# Mutating a minibinder against a Pseudomonas phage tail assembly chaperone-like protein

The target is a phage tail assembly chaperone-like domain-containing protein from Pseudomonas.

Target sequence: MVNGENMTTYYYSAATSGFYNSDDHSELPGDVVEIGKELLDQLVLGNSTGLIIVPDGKGLPICVSRESLMSDDDLAGTIRQRRDSLLAESDWVSLRANETGKAVPATWLAYRTALRDLPSQAGWPRNIEWPTAPST

Starting binder: SYEEIYRLKDELMSGEGLSLREKVEKVFELLDLFSSFSPKIRKKAEELIKKIRAAEEDRKKLEERVKEAKVFITYVYYLPVPPKPPQ

A model of the two together, with the target as the first chain:
């Protein structure tokens, strides 16, 4: 018995960074490699959680972290931008303290100090620990 | 537009601090945009929208349906030749 539903074949092309399959694409780049449906699903899932799909040295697709593709300087710049955003988002704590004549709560002071001191961590910039914002 | 699709996909997949409701909203926007690409994509997008709406009262099912939709969105996004923009 012919089972046409089981005959879909999947491919990856490093040159186009694209996925192809036998049902939808009649022409394929010359560099395609065949991949299993399970691998395709795993790669797509990884990308959906923030990983990046790139070819390995054999042209096969793998998932890697965004950080692994960045230079130390670029990564540090990205972290500083996020740090500056988190500081700006928490500026209200200082404004409220000033308006009410009260000190900045110790937990918020520690959080903002830890943000400012991120570049001083031993693992900077590849292995840092982000402080956690207080719940209130 | 392709710029809107890129932005929405990046926001959805980067995962920074989105609530489940916010994820559903971005999923719906992306599926609606994809619905103009082809009848095959439209049919799948409509099926996913129906599944998500049917799961709205069950957080566990809703999370599962959103995950399913994110996989489809990623697959369409990585098609080797994106559909021509509407003109």
């Amino acid at each position: 018995m012919v089972n046409g539903e089981n005959m879909t074949t999947y491919y990856y092309s490093a040159a186009t960074s694209g996925f192809y399959n036998s049902d939808d694409h009649s022409e394929l780049p010359g560099d395609v490699v065949e991949i299993g449906k399970e691998l395709l699903d795993q790669l797509v899932l990884g990308n959906s959680t923030g990983l990046i799909i790139v070819p390995d040295g054999k042209g096969l697709p793998i998932c890697v972290s965004r950080e692994s593709l960045m230079s130390d300087d670029d990564l540090a710049g990205t972290i500083r931008q996020r740090r500056d955003s988190l500081l700006a988002e928490s500026d209200w704590v200082s404004l409220r303290a000033n308006e009410t004549g009260k000190a900045v709560p110790a937990t918020w002071l520690a959080y903002r100090t830890a943000l400012r001191d991120l570049p001083s961590q031993a693992g900077w910039p590849r292995n840092i620990e982000w402080p956690t914002a207080p719940s209130t | 537009s392709y710029e809107e699709i890129y932005r929405l996909k990046d926001e959805l997949m980067s995962g920074e601090g989105l609530s489940l409701r916010e994820k559903v909203e971005k999923v719906f926007e992306l599926l609606d945009l994809f619905s103009s690409f082809s009848p095959k994509i439209r049919k799948k997008a409509e099926e996913l929208i129906k599944k998500i709406r049917a799961a709205e009262e069950d957080r566990k099912k809703l999370e599962e349906r959103v995950k399913e939709a994110k996989v489809f969105i990623t697959y369409v996004y990585y098609l080797p030749v994106p559909p021509k923009p509407p003109q």

All structures and effects on binding described here come from computational prediction, not from laboratory measurement.

## Round 1: Asp10Pro

Asp10Pro, in the binder's first helix, is predicted to make no real difference. The binder cannot be placed reliably on the target with either residue, so there are no contacts to compare. The starting design remains the parent.

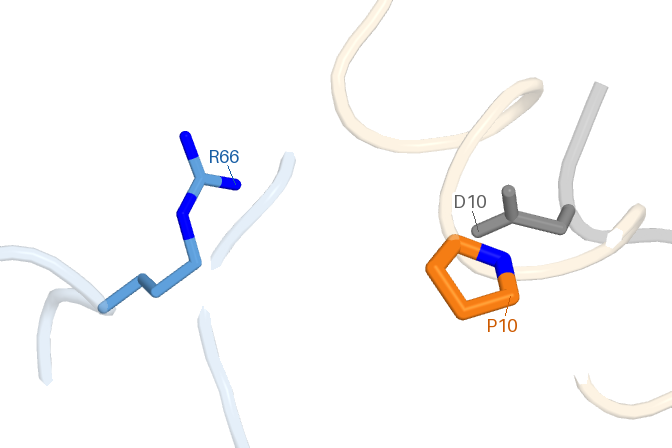
Asp10Pro, with the old side chain in gray, the new one in orange and target Arg66 in blue. These views use one predicted model apiece and draw its polar contacts as dashes; the discussion ignores those that don't recur across predictions.

## Round 2: Arg65Ile, Lys67Ala and Leu79Phe

Together, Arg65Ile, Lys67Ala and Leu79Phe give a predicted gain, and all three carry forward. The binder now takes up a defined position, with Phe79, in the loop after helix 4, resting against target strand residues Tyr10, Phe19, Tyr20 and Asn21 and helix residue Leu40. Ile65 and Ala67, in binder helix 4, make no consistent contact. An aromatic ring meeting an aromatic-rich patch is the likely explanation, though this round alone cannot separate the mutations.

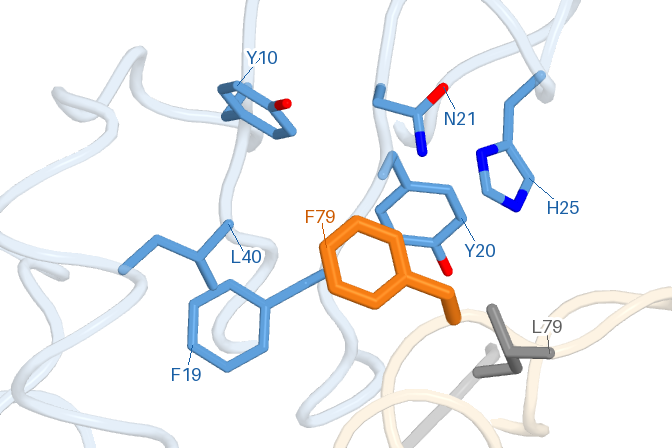
Leu79Phe with target Tyr10, Phe19, Tyr20, Asn21, His25 and Leu40.

## Round 3: Tyr75Val

Tyr75Val is expected to reduce affinity sharply and is dropped. In the parent, Tyr75 extends from helix 4 to lie against target Leu40 and Val44 and hydrogen bond to Asp41. With valine, no dependable binding arrangement emerges. It is still hydrophobic, but it lacks the hydroxyl and is probably too short to cover this stretch of target helix.

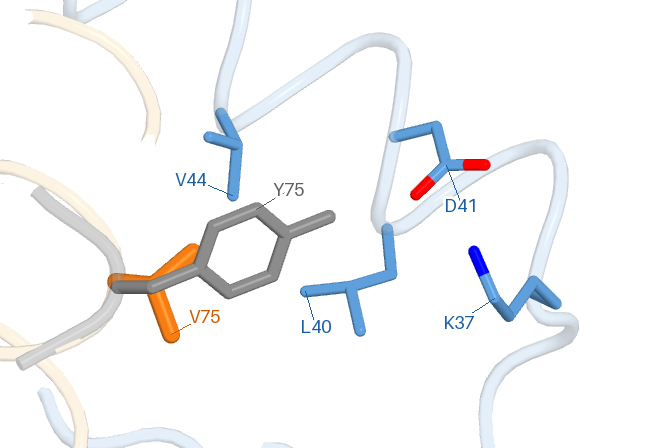
Tyr75Val with target Lys37, Leu40, Asp41 and Val44.

## Round 4: Tyr75Gln, Phe79Lys and Pro85Arg

The variant with Tyr75Gln, Phe79Lys and Pro85Arg is far inferior by the score, so the parent stays. Its placement on the target is uncertain. Binder Pro85 has no lasting contact to lose, whereas Tyr75 and Phe79 both cover largely nonpolar target surface. Replacing those rings with polar or charged chains plausibly does the damage, but the effects are not separated.

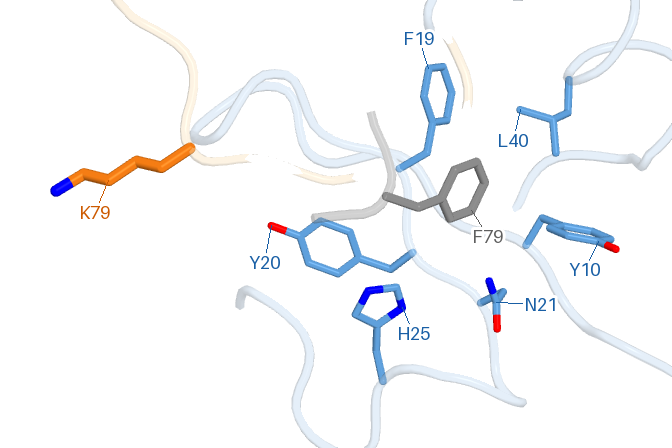
Phe79Lys laid onto the parent's pose, with target Tyr10, Phe19, Tyr20, Asn21 and Leu40.

## Round 5: Lys84Ser

Lys84Ser is predicted to be harmless but brings no benefit, and it is not kept. Neither residue at this position in the binder's C-terminal loop holds on to the target, which fits the neutral result.

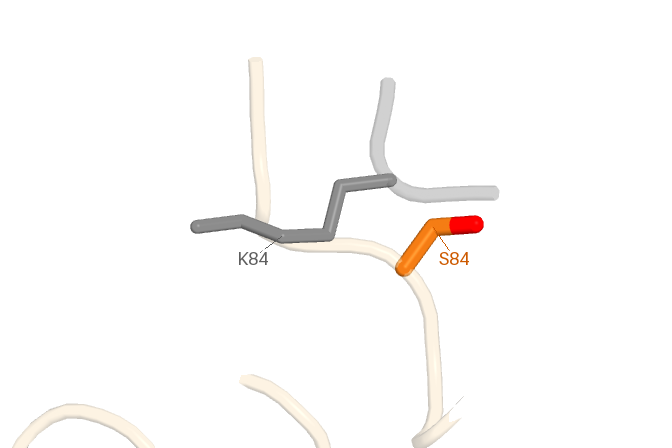
Lys84Ser, with the parent laid onto the new pose and no target residue near enough to draw.

## Round 6: Thr74Trp, Phe79Leu and Pro86His

Combining Thr74Trp, Phe79Leu and Pro86His causes a large predicted loss, and none is retained. In the parent, Thr74 on helix 4 touches target Val44 and Asn47, Phe79 sits on the aromatic patch, and Pro86 only grazes target Thr16. The variant has no convincing docked position. Tryptophan may be too bulky, or leucine may cover too little of the patch, but no single mutation can be blamed here.

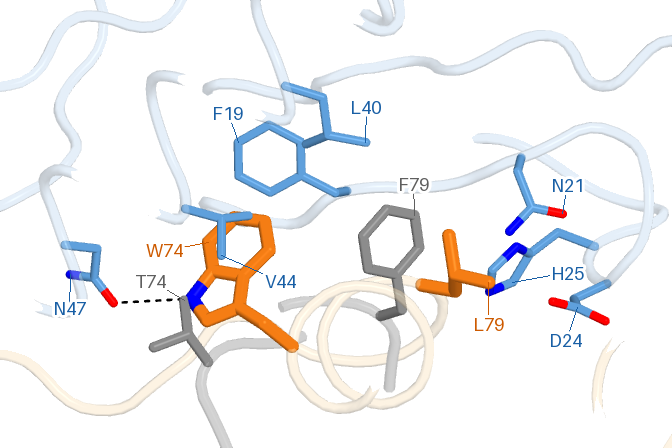
Phe79Leu and Thr74Trp with target residues including Phe19, Asn21, Leu40, Val44 and Asn47.

## Round 7: Lys70Arg, Tyr75Lys and Gln87Asn

With Lys70Arg, Tyr75Lys and Gln87Asn, the design is expected to be a much weaker binder and is discarded. The parent's Lys70, on helix 4, leans on target Ser48 and hydrogen bonds to its backbone, while the terminal Gln87 has no regular partner. The variant cannot be positioned with confidence. Given round 3, removing Tyr75 is the leading suspect, although Lys70Arg could contribute.

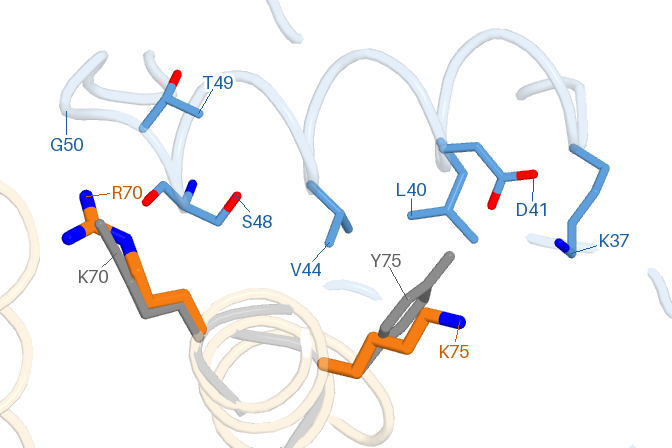
Tyr75Lys and Lys70Arg laid onto the parent's pose, with target residues including Leu40, Asp41, Val44 and Ser48.

## Round 8: Tyr78Gln

Tyr78Gln is predicted to be very harmful, leaving the parent in place. Tyr78, at the end of binder helix 4, lies against target Phe19, Asn47 and Ile53, and its backbone hydrogen bonds to that of Phe19. Glutamine could in principle keep the backbone bond, yet the complex becomes ill-defined, suggesting that the ring's packing matters.

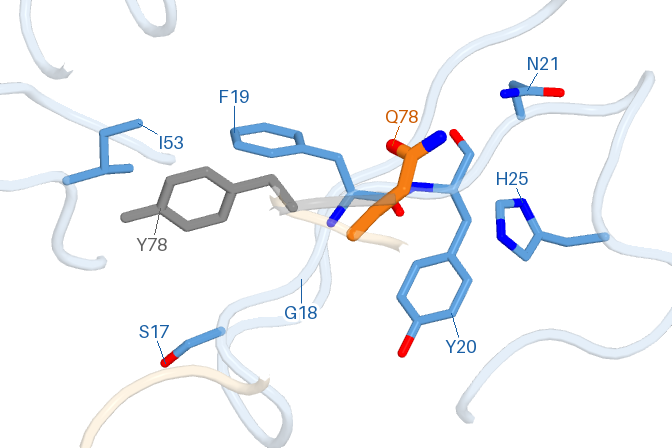
Tyr78Gln laid onto the parent's pose, with target residues including Gly18, Phe19, Tyr20 and Ile53.

## Round 9: Glu16Gln

Glu16Gln leaves predicted affinity about the same and is not adopted. Glu16, in a binder loop, forms a salt bridge with target Arg82, and neutral glutamine loses that contact. The bridge apparently adds little, as is common for charge pairs open to water.

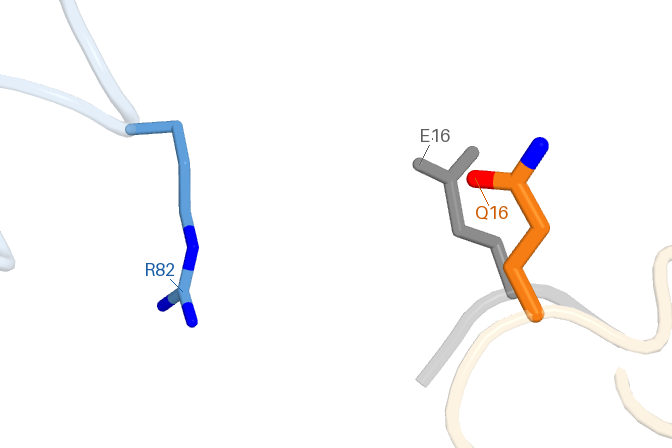
Glu16Gln with target Arg82.

## Round 10: Phe79Leu

On its own, Phe79Leu produces a large predicted loss, so phenylalanine stays. Restoring the starting leucine removes the ring from target Tyr10, Phe19, Tyr20, Asn21 and Leu40, and the binder again lacks a clear position. This isolates Phe79 as necessary for the gain in round 2 and could suffice to explain round 6. The patch seems to need a broad, flat ring as well as hydrophobicity.

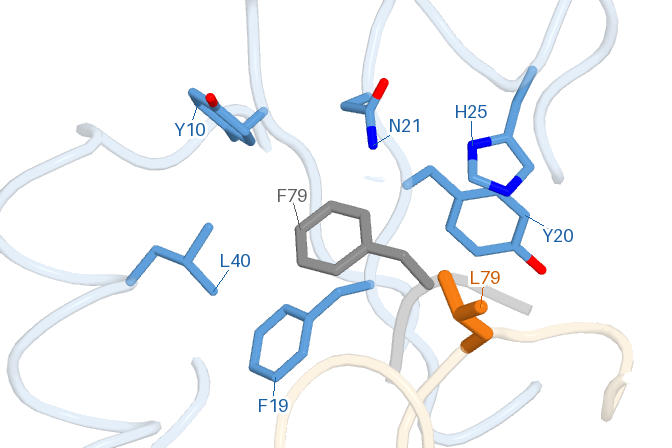
Phe79Leu with target Tyr10, Phe19, Tyr20, Asn21, His25 and Leu40.

## Round 11: Tyr75His

Tyr75His is far inferior to the parent by the score and is rejected. The tyrosine's contacts with target Leu40, Asp41 and Val44 give way to an unresolved complex. Histidine is aromatic and can hydrogen bond, but its smaller, more polar ring probably cannot reproduce both the packing and the reach.

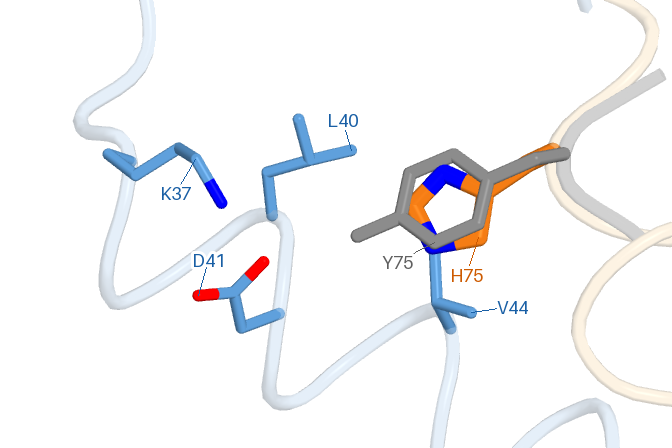
Tyr75His with target Lys37, Leu40, Asp41 and Val44.

## Round 12: Tyr75Phe

Tyr75Phe is expected to reduce affinity greatly, and the parent is unchanged. Phenylalanine retains a ring for target Leu40 and Val44 and lacks only the hydroxyl, yet the binder no longer docks reliably. This points to the hydrogen bond with target Asp41 as a key part of what Tyr75 provides.

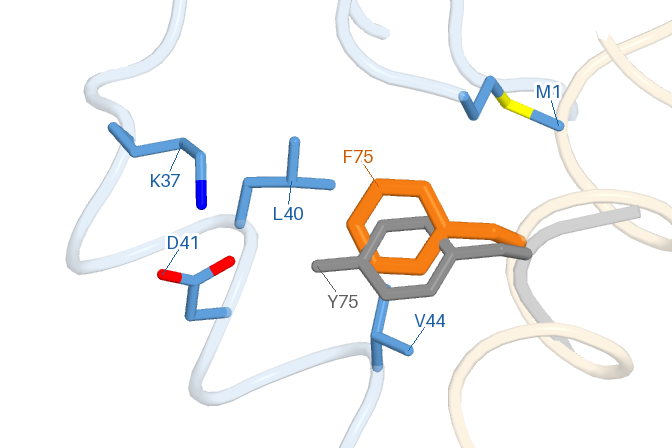
Tyr75Phe with target Met1, Lys37, Leu40, Asp41 and Val44.

## Round 13: Asp10Leu, Glu16Arg and Tyr75His

As a set, Asp10Leu, Glu16Arg and Tyr75His are predicted to be very harmful and are dropped. They remove the binder acids that pair with target Arg66 and Arg82, along with the tyrosine that bonds to target Asp41, and no trustworthy complex remains. Tyr75His alone does comparable harm, so little can be learned about the other two.

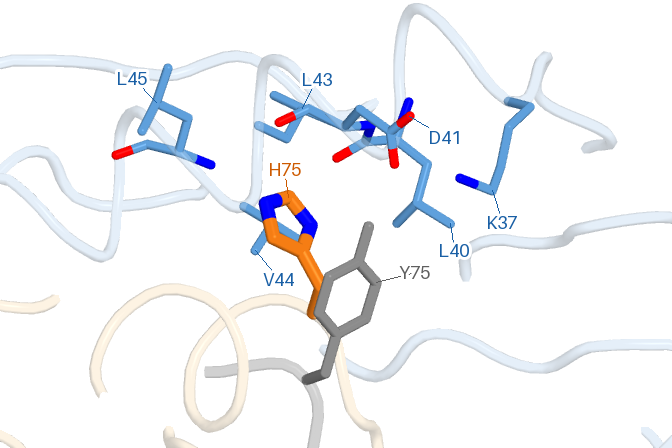
Tyr75His laid onto the parent's pose, with target residues including Lys37, Leu40, Asp41 and Val44.

## Round 14: Phe79Gln

The Phe79Gln variant is expected to be a far weaker binder and is set aside. Without the ring on the patch around target Phe19, the binding position is again uncertain. A flexible polar amide is presumably a poor match for that mostly nonpolar surface.

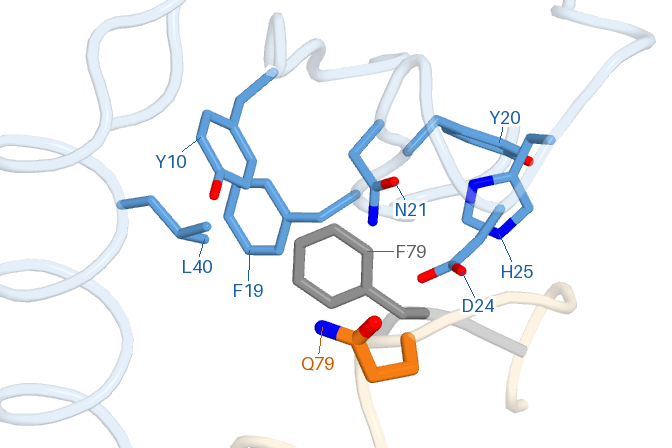
Phe79Gln with target residues including Tyr10, Phe19, Tyr20, Asn21 and Leu40.

## Round 15: Asp10His

Asp10His gives a predicted loss, milder than those at the aromatic positions, and is not kept. Binder Asp10 forms a salt bridge with target Arg66, which histidine only brushes. Losing the complementary negative charge is the likely cost.

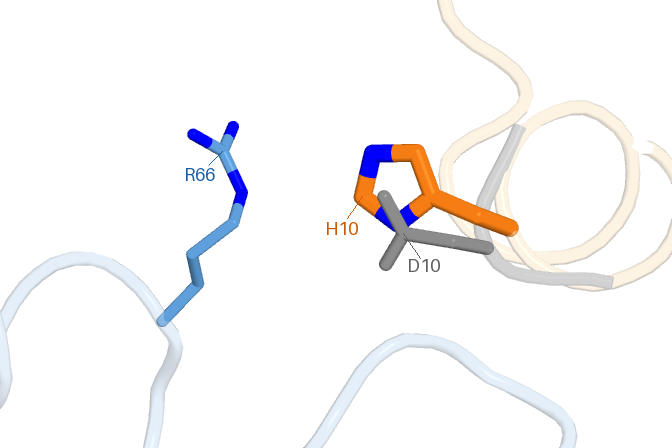
Asp10His with target Arg66.

## Round 16: Thr74Leu

Thr74Leu is expected to enhance affinity greatly, and the variant becomes the parent. Leucine keeps threonine's contacts with target Val44 and Asn47 and extends to Ser48, so a longer nonpolar side chain seems to fit this helix surface better. Nearby, binder Tyr78 switches from packing against target Asn47 to hydrogen bonding with it. The gain comes despite binder Lys9 losing its hydrogen bond to Asn47 and binder Glu16 losing its bridge to target Arg82.

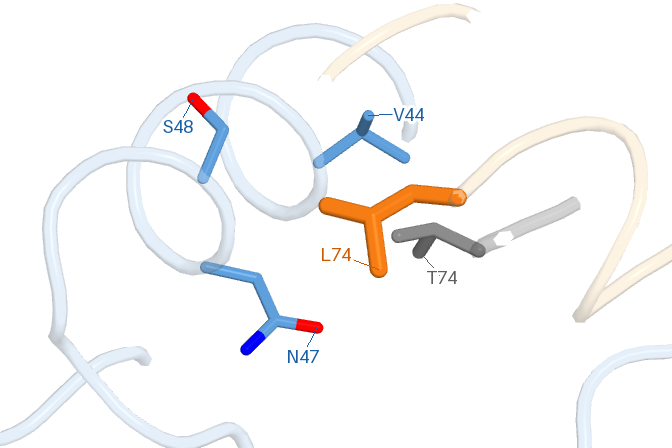
Thr74Leu with target Val44, Asn47 and Ser48.

## Round 17: Tyr78Ile

Tyr78Ile brings a large predicted loss and is rejected. Isoleucine still touches target Phe19 but gives up Ile53 and the hydrogen bond to Asn47, probably because it is shorter and has no hydroxyl. Binder Asp10 also parts from target Arg66, and binder Met13 from target Ser48 and Gly50. A new contact between binder Pro80 and target Tyr20 does not compensate.

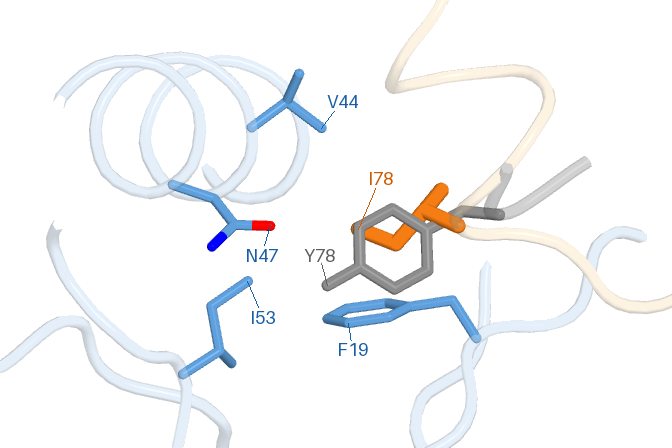
Tyr78Ile with target Phe19, Val44, Asn47 and Ile53.

## Round 18: Pro86Lys

Pro86Lys is predicted to be helpful and joins the parent. Pro86 has no stable contact at this stage, whereas lysine lies along target Ala15 and Thr16 and hydrogen bonds to Ser17 and the backbones of Ala14 and Ala15. Binder Pro83 also gains contact with target Gly18. Unlike proline, lysine can donate hydrogen bonds, which likely helps fasten the binder's tail to this loop. That appears to outweigh the lost contacts of binder Asp10 with target Arg66 and binder Met13 with target Ser48 and Gly50.

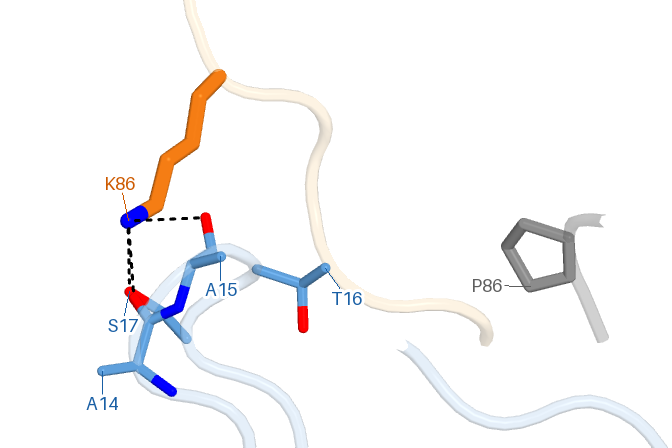
Pro86Lys, with the earlier binder laid onto the new pose, beside target Ala14, Ala15, Thr16 and Ser17.

## Round 19: Tyr78Ile

Made in the Lys86 parent, Tyr78Ile is far inferior by the score and is not kept. Isoleucine again retains only target Phe19, losing Ile53 and Asn47, while binder Pro80 picks up target Tyr20. Binder Phe79, Pro83 and Lys86 lose their contacts with target Leu40, Gly18 and the Ala14 backbone, respectively. The added tail contacts evidently cannot replace Tyr78, which may help seat its neighbours.

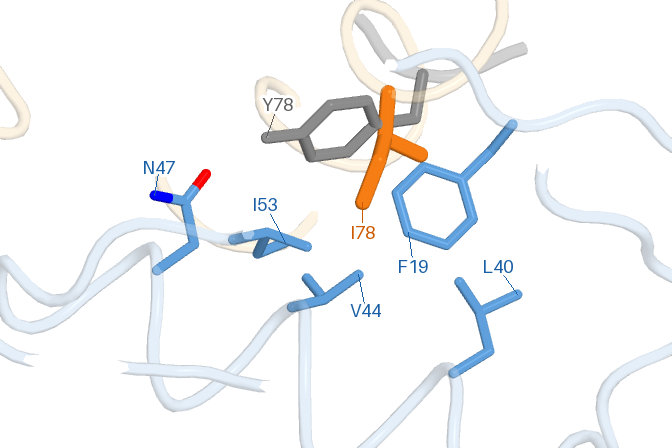
Tyr78Ile with target Phe19, Leu40, Val44, Asn47 and Ile53.

## The resulting design and what the target wants

The best design comes from round 18 and carries Arg65Ile, Lys67Ala, Thr74Leu, Leu79Phe and Pro86Lys. It has a confidently modelled interface and is expected to be a much stronger binder than the start.

Final binder: SYEEIYRLKDELMSGEGLSLREKVEKVFELLDLFSSFSPKIRKKAEELIKKIRAAEEDRKKLEEIVAEAKVFILYVYYFPVPPKPKQ

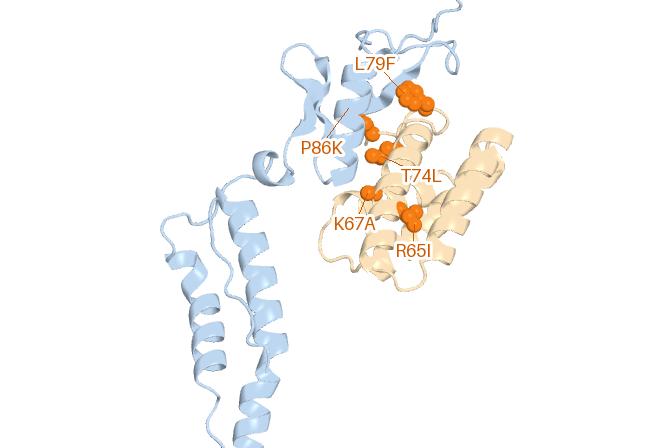
The whole final complex, with the target pale blue, the binder pale orange and side chains that differ from the start as orange spheres.

The predictions favor an interface built on binder helix 4 and the loop after it, centred on three aromatic residues. Position 79 prefers phenylalanine against target Tyr10, Phe19, Tyr20, Asn21 and Leu40. Position 75 prefers tyrosine, covering target Leu40 and Val44 while bonding to Asp41. Position 78 also prefers tyrosine, spanning target Phe19 and Ile53 and bonding to Asn47.

Around this core, the predictions favor leucine at 74 against the target helix and lysine at 86 to donate hydrogen bonds along target Ala14 to Ser17. Binder Lys70 and Pro83 add contacts, though neither is tested alone. Outlying salt bridges seem secondary: the one from Glu16 is dispensable, and the one from Asp10 appears useful in an earlier parent but is absent from the best design.

The changes to avoid are those that shrink the three aromatic side chains or replace them with aliphatic or polar ones. Even the conservative Tyr75Phe and Phe79Leu carry large predicted losses.